User: I have an antibody Fv designed against UPF0225 protein ACJ67_05755 from Pseudomonadota.

Target: MKNPCPCHSGKPYTECCQPLHAGQAAPDAERLMRSRYSAYALKLADYLLQTWHPDTRPASLSTDDLNGIKWLKLEVVSHHRVDDTHAEVVFTATYQSGKQKKSQLSEHSQFVRIHDRWLYIGEHPQSSSK

Starting design: VH: QVQLQESGPGLVKPSQTLSLTCSFSGFSLNLPGLGVGWIRQPSGKGLEWLAHIDSKDKKSYNPSLKSRLTISKDTSKNQVSLKITSVTAADTAVYFCARLYVSLGDFDSWGQGTLVTVSS VL: DIQMTQSTSSLSASVGDRVTITCRASQSIKELLNWYQQKPGKAVKLLIYWASMLASGVPSRFSGSGSGTDYTLTISSLQQEDFATYFCQQGYKNPLTFGQGTKLEIK

In silico complex, binder last:
């Protein structure tokens, strides 16, 4: 497959995340989450900020902040639509920081729909750590 | 399909209480992240936010008028009410209600407005 | 309180012109900036939210940009129906505040 989408959907980037990165609204929270994963892999800092809830997003994010991490695998464990405006996604990602051993993270992510656009809020409070 | 409509007294005497009602359709104030707010505009002047109330009954007031304002909702009737006590000529304005997206602070649907004149 | 300043109160233009209206906040509002159109006898209409997002049903000739304290609304090719008053508004902190408005008039 030529240019597979970094989100591991099994589709080409042009048929998966590229339309969302170009401005099309994600149809649900899972598609938004996959597009954000692809944005981390492709170092699209502006896209990450534009899809992040304004109350929870970092004050700044640059391409330099995203460098040094290679994103190797994404597995979406579950996607639950709580209601018309709230959804949750559980995923596991494998990554490698520099020359270190591969590491894995899991996140229970929360999303909200505002003006027909899904936005990332953050990790679910029960599963979050400081 | 979202519609909001203001109703009010038209004419109010100084020192009385102004009562306004916003009736809306096409959405429910039970949905998280939504609110209804009140904005006023004196003739030929700018817009002034007065108050809003969200789906969790959280109330926010313009601090310049806070002691005079009371906002409330009746979700079963799709209504939001605003009272302004001790009115003066400075309260003469067109009063609008509008739907609010609380997290972005934008008002995406507005009523047509209702004129309230404070005169003896 | 966050003051919103529209330095131009009135602007004259012709159909087909590219028009830019500016808005300045007294402090950073983190792109929580909204634009509205007001015509006499009509409901106020949201045009742009979150600095650059086009509201539903708004023609694509309207666009918004800016960050921090400085924001702009652009109409790429002015139409007859665009003659109105335009307000910016910050959604970042209470009290929510509006600019004083810019009236766009036919030349």

How does it sit?

Model: All structures and binding effects here come from computation, not experiment. HC and LC are the binder's heavy and light chains, each numbered sequentially.

Target His115, in a loop, is surrounded by HC Tyr101, HC Asp108, LC Tyr49 and HC Asp106, which hydrogen-bonds to it. HC Leu104 lies against target Pro54 and Ile114, and HC Ser103 hydrogen-bonds to target His53. Target Arg57 forms a salt bridge with LC Glu31 and a backbone hydrogen bond with LC Lys30. LC Leu32 and Trp50 also meet target Pro54, while LC Met53 rests on target Arg117. This design is our first reference.

User: HC p.Asp106His replaces the CDR-H3 aspartate bonded to target His115. Which is predicted to bind more tightly, variant or reference?

Model: The reference. The variant has no reliable pose, so its contacts are unknown. A short carboxylate probably partners the target histidine better than another imidazole ring does.

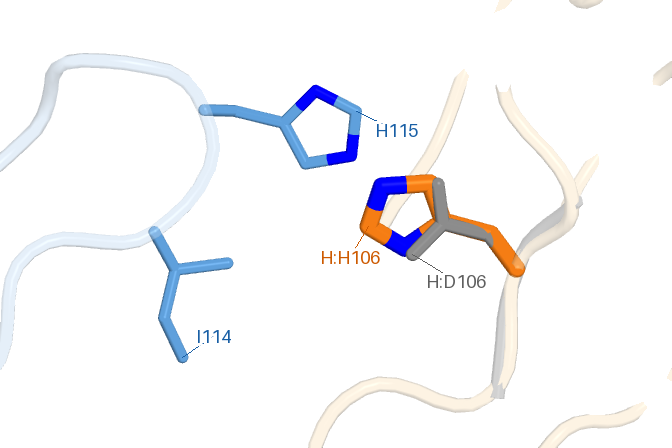
HC p.Asp106His is overlaid on the reference pose, with the old side chain gray, the new one orange, and target Ile114 and His115 blue. Here and below, any dashes link polar atoms that lie close in one sampled model; the text follows the consensus of the predictions, so the two can differ.

User: In CDR-H3, Tyr101 touches target Ile114 and His115, and Asp108 touches the same histidine. Does combining HC p.Tyr101Asn and HC p.Asp108Gly reduce predicted affinity?

Model: Yes, it reduces it, and the modelled placement becomes uncertain. Both mutations remove packing surface, but this pair cannot separate their effects.

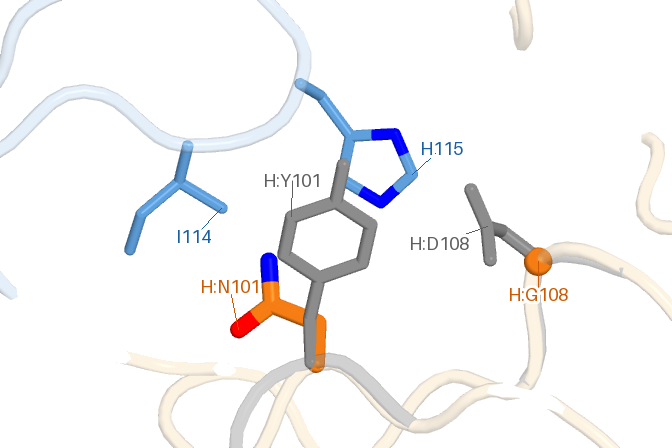
HC p.Tyr101Asn and p.Asp108Gly are overlaid on the reference pose beside target Ile114 and His115.

User: Is the variant with HC p.Tyr101Asn alone a stronger binder?

Model: No, it is predicted to be weaker, again without a dependable pose. This mutation is harmful by itself, probably because a small amide cannot cover target Ile114 and His115 as the tyrosine ring does.

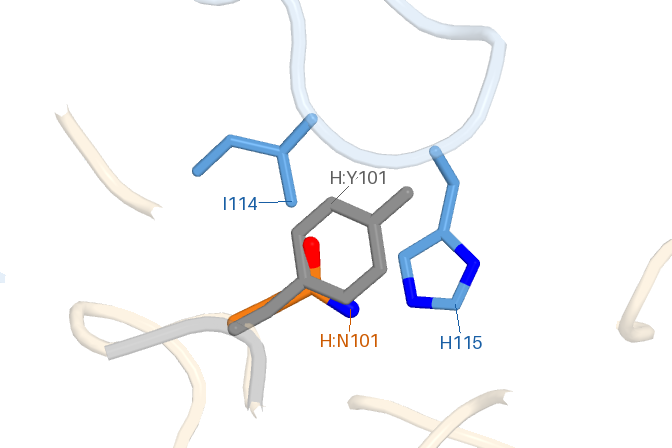
HC p.Tyr101Asn is shown with target Ile114 and His115.

User: LC p.Tyr49Asp changes a framework residue lying against target His115. Does it improve binding, or is it a liability?

Model: It's a predicted liability. The new contacts are unresolved, but the result suggests that this side of the histidine suits tyrosine packing better than a short acid.

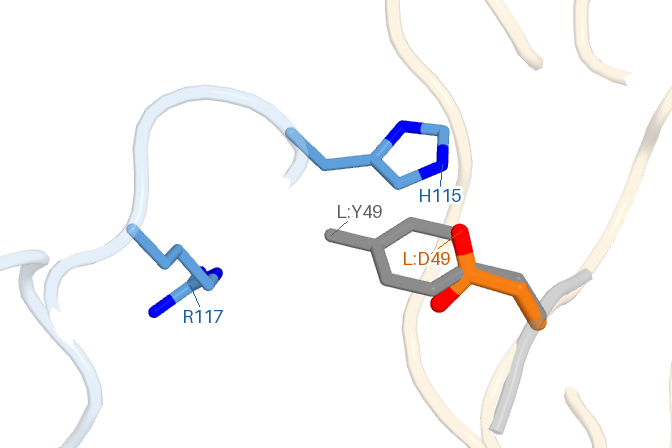
LC p.Tyr49Asp is overlaid on the reference pose near target His115 and Arg117.

User: HC p.Gly33Glu changes a CDR-H1 glycine with no consistent target contact. Compared with the reference, which binds more tightly?

Model: The variant, by a large predicted margin. HC Glu33 hydrogen-bonds to target Thr85 and rests against it, although LC Leu32 loses contact with target Pro54. The gain plausibly comes from reaching a surface that glycine cannot. This variant becomes the reference.

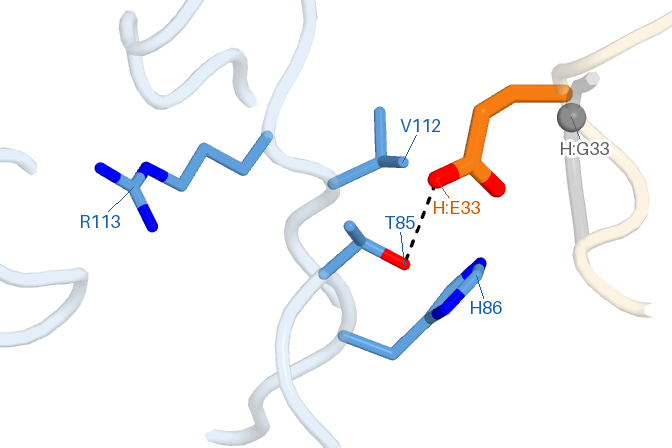
HC p.Gly33Glu is shown with target Thr85, His86, Val112 and Arg113.

User: Does HC p.Glu33Tyr, replacing that partner of target Thr85, reduce affinity?

Model: Yes, predicted affinity falls sharply, and no trustworthy pose emerges. Filling the space seems insufficient: a flexible acid may fit where a rigid ring cannot.

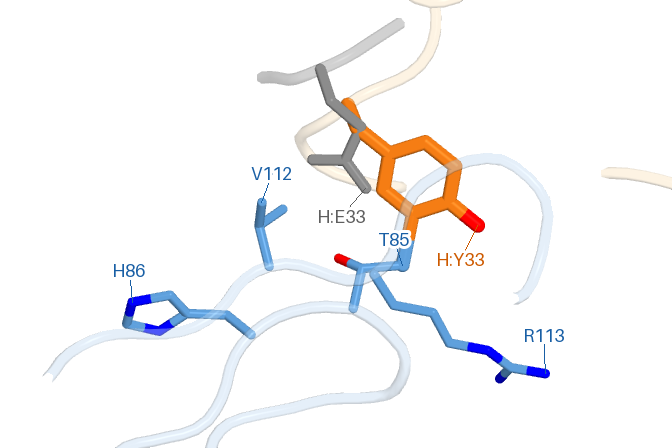
HC p.Glu33Tyr is shown with target Thr85, His86, Val112 and Arg113.

User: HC Ser103, in CDR-H3, now hydrogen-bonds to target His53 and Asp55. Is the HC p.Ser103Glu variant a stronger binder?

Model: No, it is predicted to be far weaker and cannot be placed reliably. Glutamate may be too long to preserve the close polar contact that serine makes.

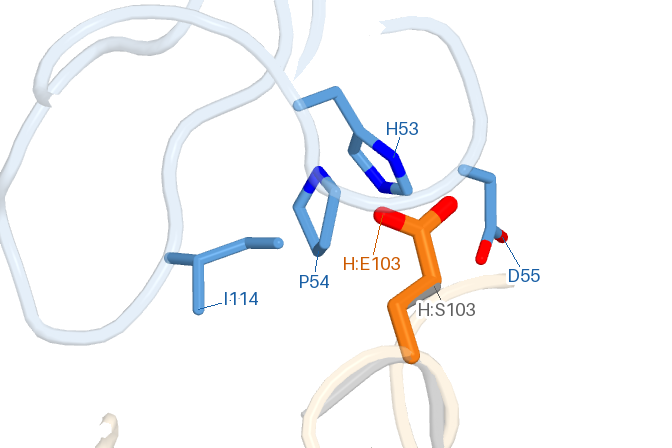
HC p.Ser103Glu is overlaid on the reference pose with target His53, Pro54, Asp55 and Ile114.

User: HC p.Leu31Phe changes a CDR-H1 residue grazing target Asp83 and Thr85, while HC p.Asp106Tyr replaces the hydrogen-bond partner of target His115. Is the pair an improvement or a liability?

Model: A severe liability in the prediction, with no clear pose. Losing the aspartate's bond is a plausible cause, given the earlier histidine substitution, but added bulk at HC position 31 could contribute.

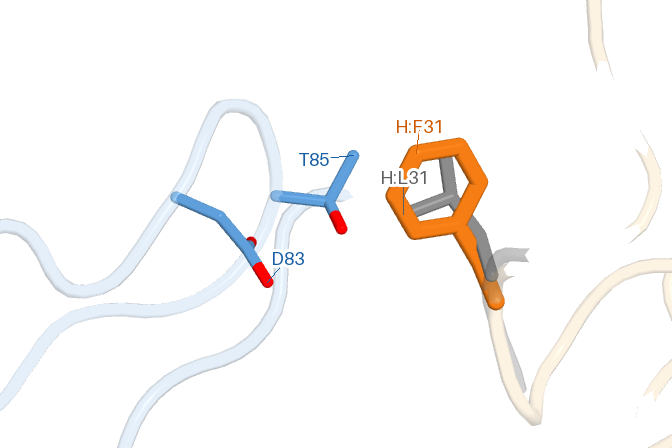
HC p.Leu31Phe is overlaid on the reference pose beside target Asp83 and Thr85.

User: HC p.Asp108Tyr replaces the other aspartate touching target His115. Which binds more tightly, this variant or the reference?

Model: Neither; their predicted binding looks equivalent. HC Tyr108 still meets that histidine. HC Glu33 gains a hydrogen bond to target His86, HC Tyr101 gains one to the backbone of target His115, and LC Leu32 returns to target Pro54. Meanwhile, packing is lost between HC Glu33 and target Thr85, and between HC Leu104 and target Ile114. These shifts may cancel out. The reference keeps its aspartate.

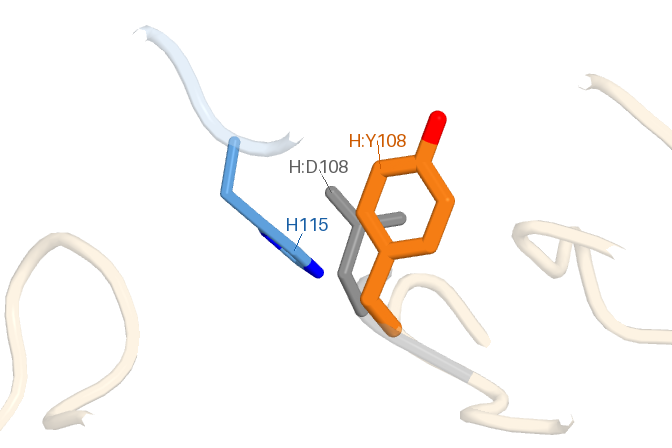
HC p.Asp108Tyr is shown with target His115.

User: HC p.Tyr101Met with HC p.Asp106Thr changes both the ring against target Ile114 and His115 and the acid bonded to that histidine. Does this reduce affinity?

Model: Yes, computed affinity drops greatly, leaving the pose uncertain. Methionine lacks the flat ring and threonine lacks the charge, so either or both could be responsible.

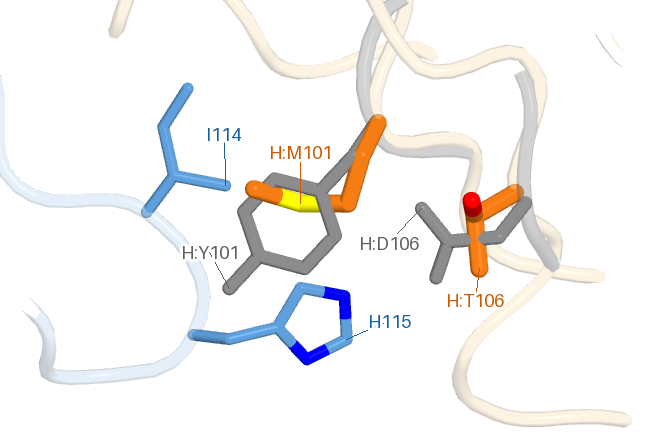
HC p.Tyr101Met and p.Asp106Thr are overlaid on the reference pose near target Ile114 and His115.

User: HC p.Leu31Thr replaces the leucine brushing target Asp83 and Thr85. Is this variant a stronger binder?

Model: Yes, it is predicted to be stronger and becomes the reference. HC Thr31 only skims target Thr85. HC Glu33 gives up its contacts there to lie against target Val112 and Ile114, and LC Leu32 regains target Pro54. The threonine's own contacts don't explain the gain; a smaller, polar residue may let the loop settle better.

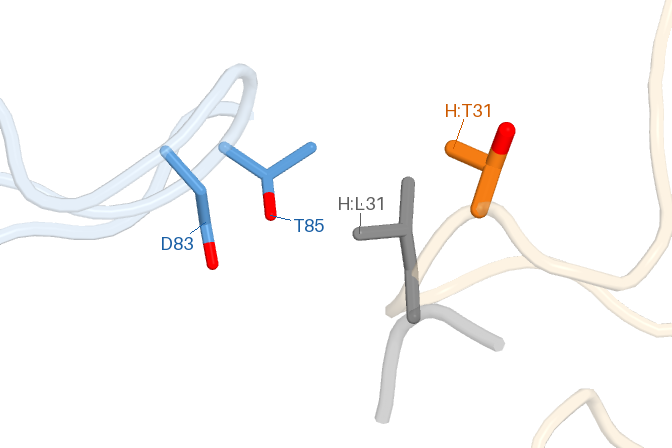
HC p.Leu31Thr is shown with target Asp83 and Thr85.

User: HC p.Leu104Asn changes the CDR-H3 leucine against target Pro54 and Ile114. Does it help binding, or is it a liability?

Model: It's a major predicted liability. No pose is convincing, but a polar amide is probably a poor match for those two nonpolar side chains.

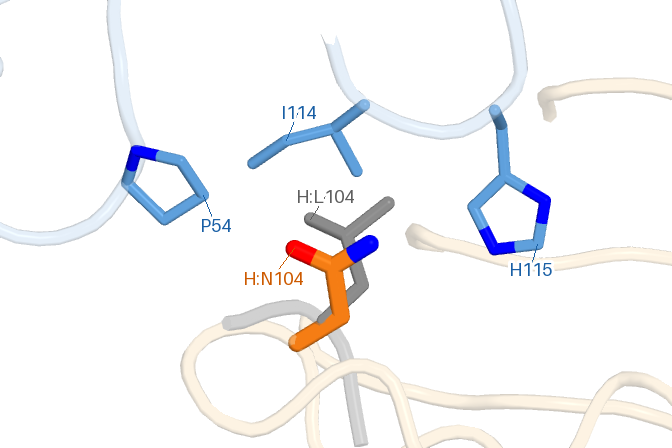
HC p.Leu104Asn is shown with target Pro54, Ile114 and His115.

User: HC p.Pro32Ser changes a CDR-H1 proline lightly touching target Asp83, Thr85 and His86. It comes with HC p.Ser103Asp, at the serine bonded to target His53. Does the variant or the reference bind more tightly?

Model: The variant is predicted to, so both mutations carry forward. HC Ser32 just grazes target His86. HC Asp103 keeps the hydrogen bond to target His53 and adds packing against it, despite the nearby negative charge of target Asp55. HC Glu33 leaves target Val112 and Ile114 and regains its contacts with target Thr85.

Neither mutation can take sole credit. Still, an acid is tolerated at HC position 103 here, which suggests that glutamate's problem is more than charge.

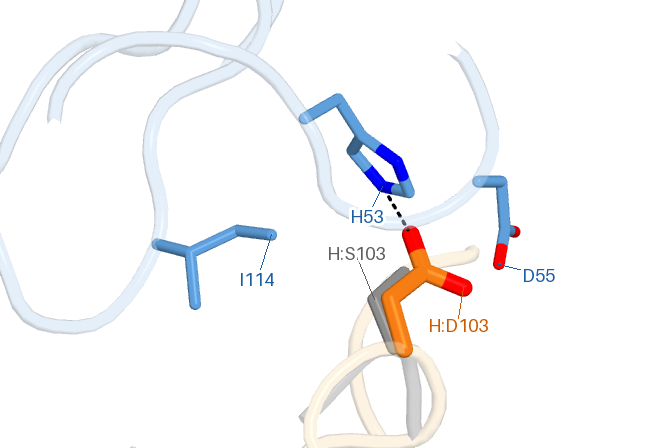
HC p.Ser103Asp is shown with target His53, Asp55 and Ile114.

User: HC p.Tyr101Leu and LC p.Tyr49Trp replace both tyrosines touching target His115. Do they reduce affinity?

Model: Yes, the predicted loss is large, and the contacts are unresolved. Leucine may cover too little surface, or tryptophan may crowd the site; the pair doesn't tell us which.

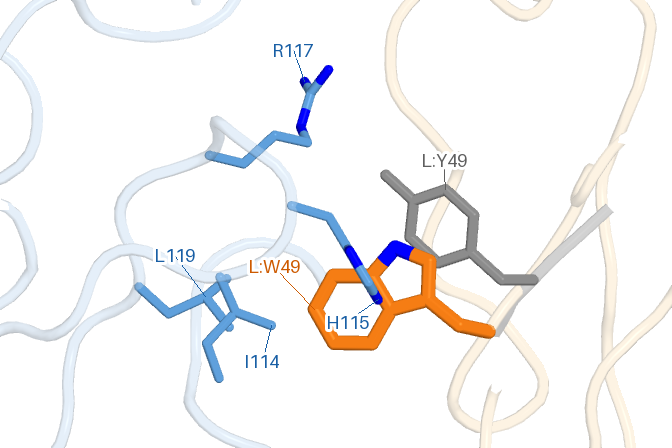
LC p.Tyr49Trp is shown with target Ile114, His115, Arg117 and Leu119.

User: HC p.Tyr101Gly changes the tyrosine against target Ile114 and His115. Is this variant stronger?

Model: No, it is expected to bind far more weakly and has no reliable pose. Glycine removes the whole side chain, so lost packing is the likely cause.

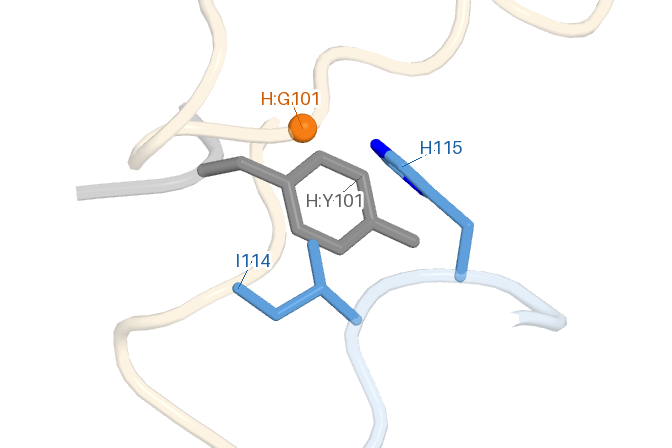
HC p.Tyr101Gly is shown with target Ile114 and His115.

User: Which design comes out best, and what does this target want?

Model: The best carries HC p.Leu31Thr, p.Pro32Ser, p.Gly33Glu and p.Ser103Asp, and is predicted to bind far better than the start.

Its sequence: VH: QVQLQESGPGLVKPSQTLSLTCSFSGFSLNTSELGVGWIRQPSGKGLEWLAHIDSKDKKSYNPSLKSRLTISKDTSKNQVSLKITSVTAADTAVYFCARLYVDLGDFDSWGQGTLVTVSS VL: DIQMTQSTSSLSASVGDRVTITCRASQSIKELLNWYQQKPGKAVKLLIYWASMLASGVPSRFSGSGSGTDYTLTISSLQQEDFATYFCQQGYKNPLTFGQGTKLEIK

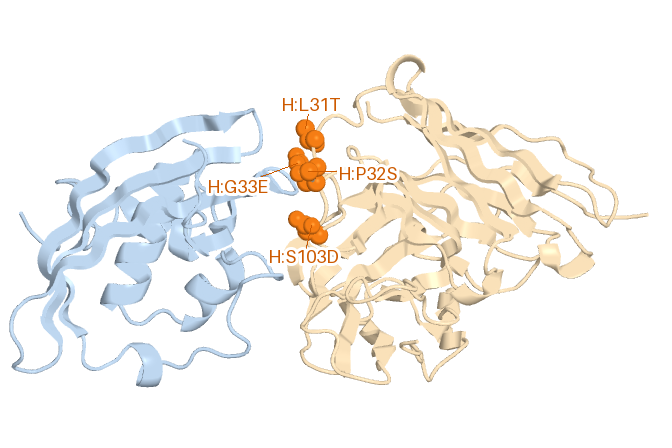
The whole complex shows the target in pale blue and the binder in pale orange, with side chains that differ from the start as orange spheres.

The predictions favor enclosing target His115 with tyrosines at HC 101 and LC 49 and a hydrogen-bonding aspartate at HC 106. Nearby HC 108 accepts aspartate or tyrosine. They also favor a nonpolar leucine at HC 104 against target Pro54 and Ile114, and a short hydrogen-bonding residue, serine or aspartate, at HC 103 facing target His53.

In CDR-H1, they favor glutamate at HC 33 reaching the surface around target Thr85, with threonine at HC 31; serine at HC 32 is supported only alongside HC Asp103. The LC contacts with target Pro54, Arg57, Arg117 and Leu119 are present in the best design, though no variant changes the residues making them.

The changes to avoid, by these predictions, are removing the ring at HC 101, replacing the acid at HC 106, and placing tyrosine at HC 33, glutamate at HC 103, asparagine at HC 104 or aspartate at LC 49.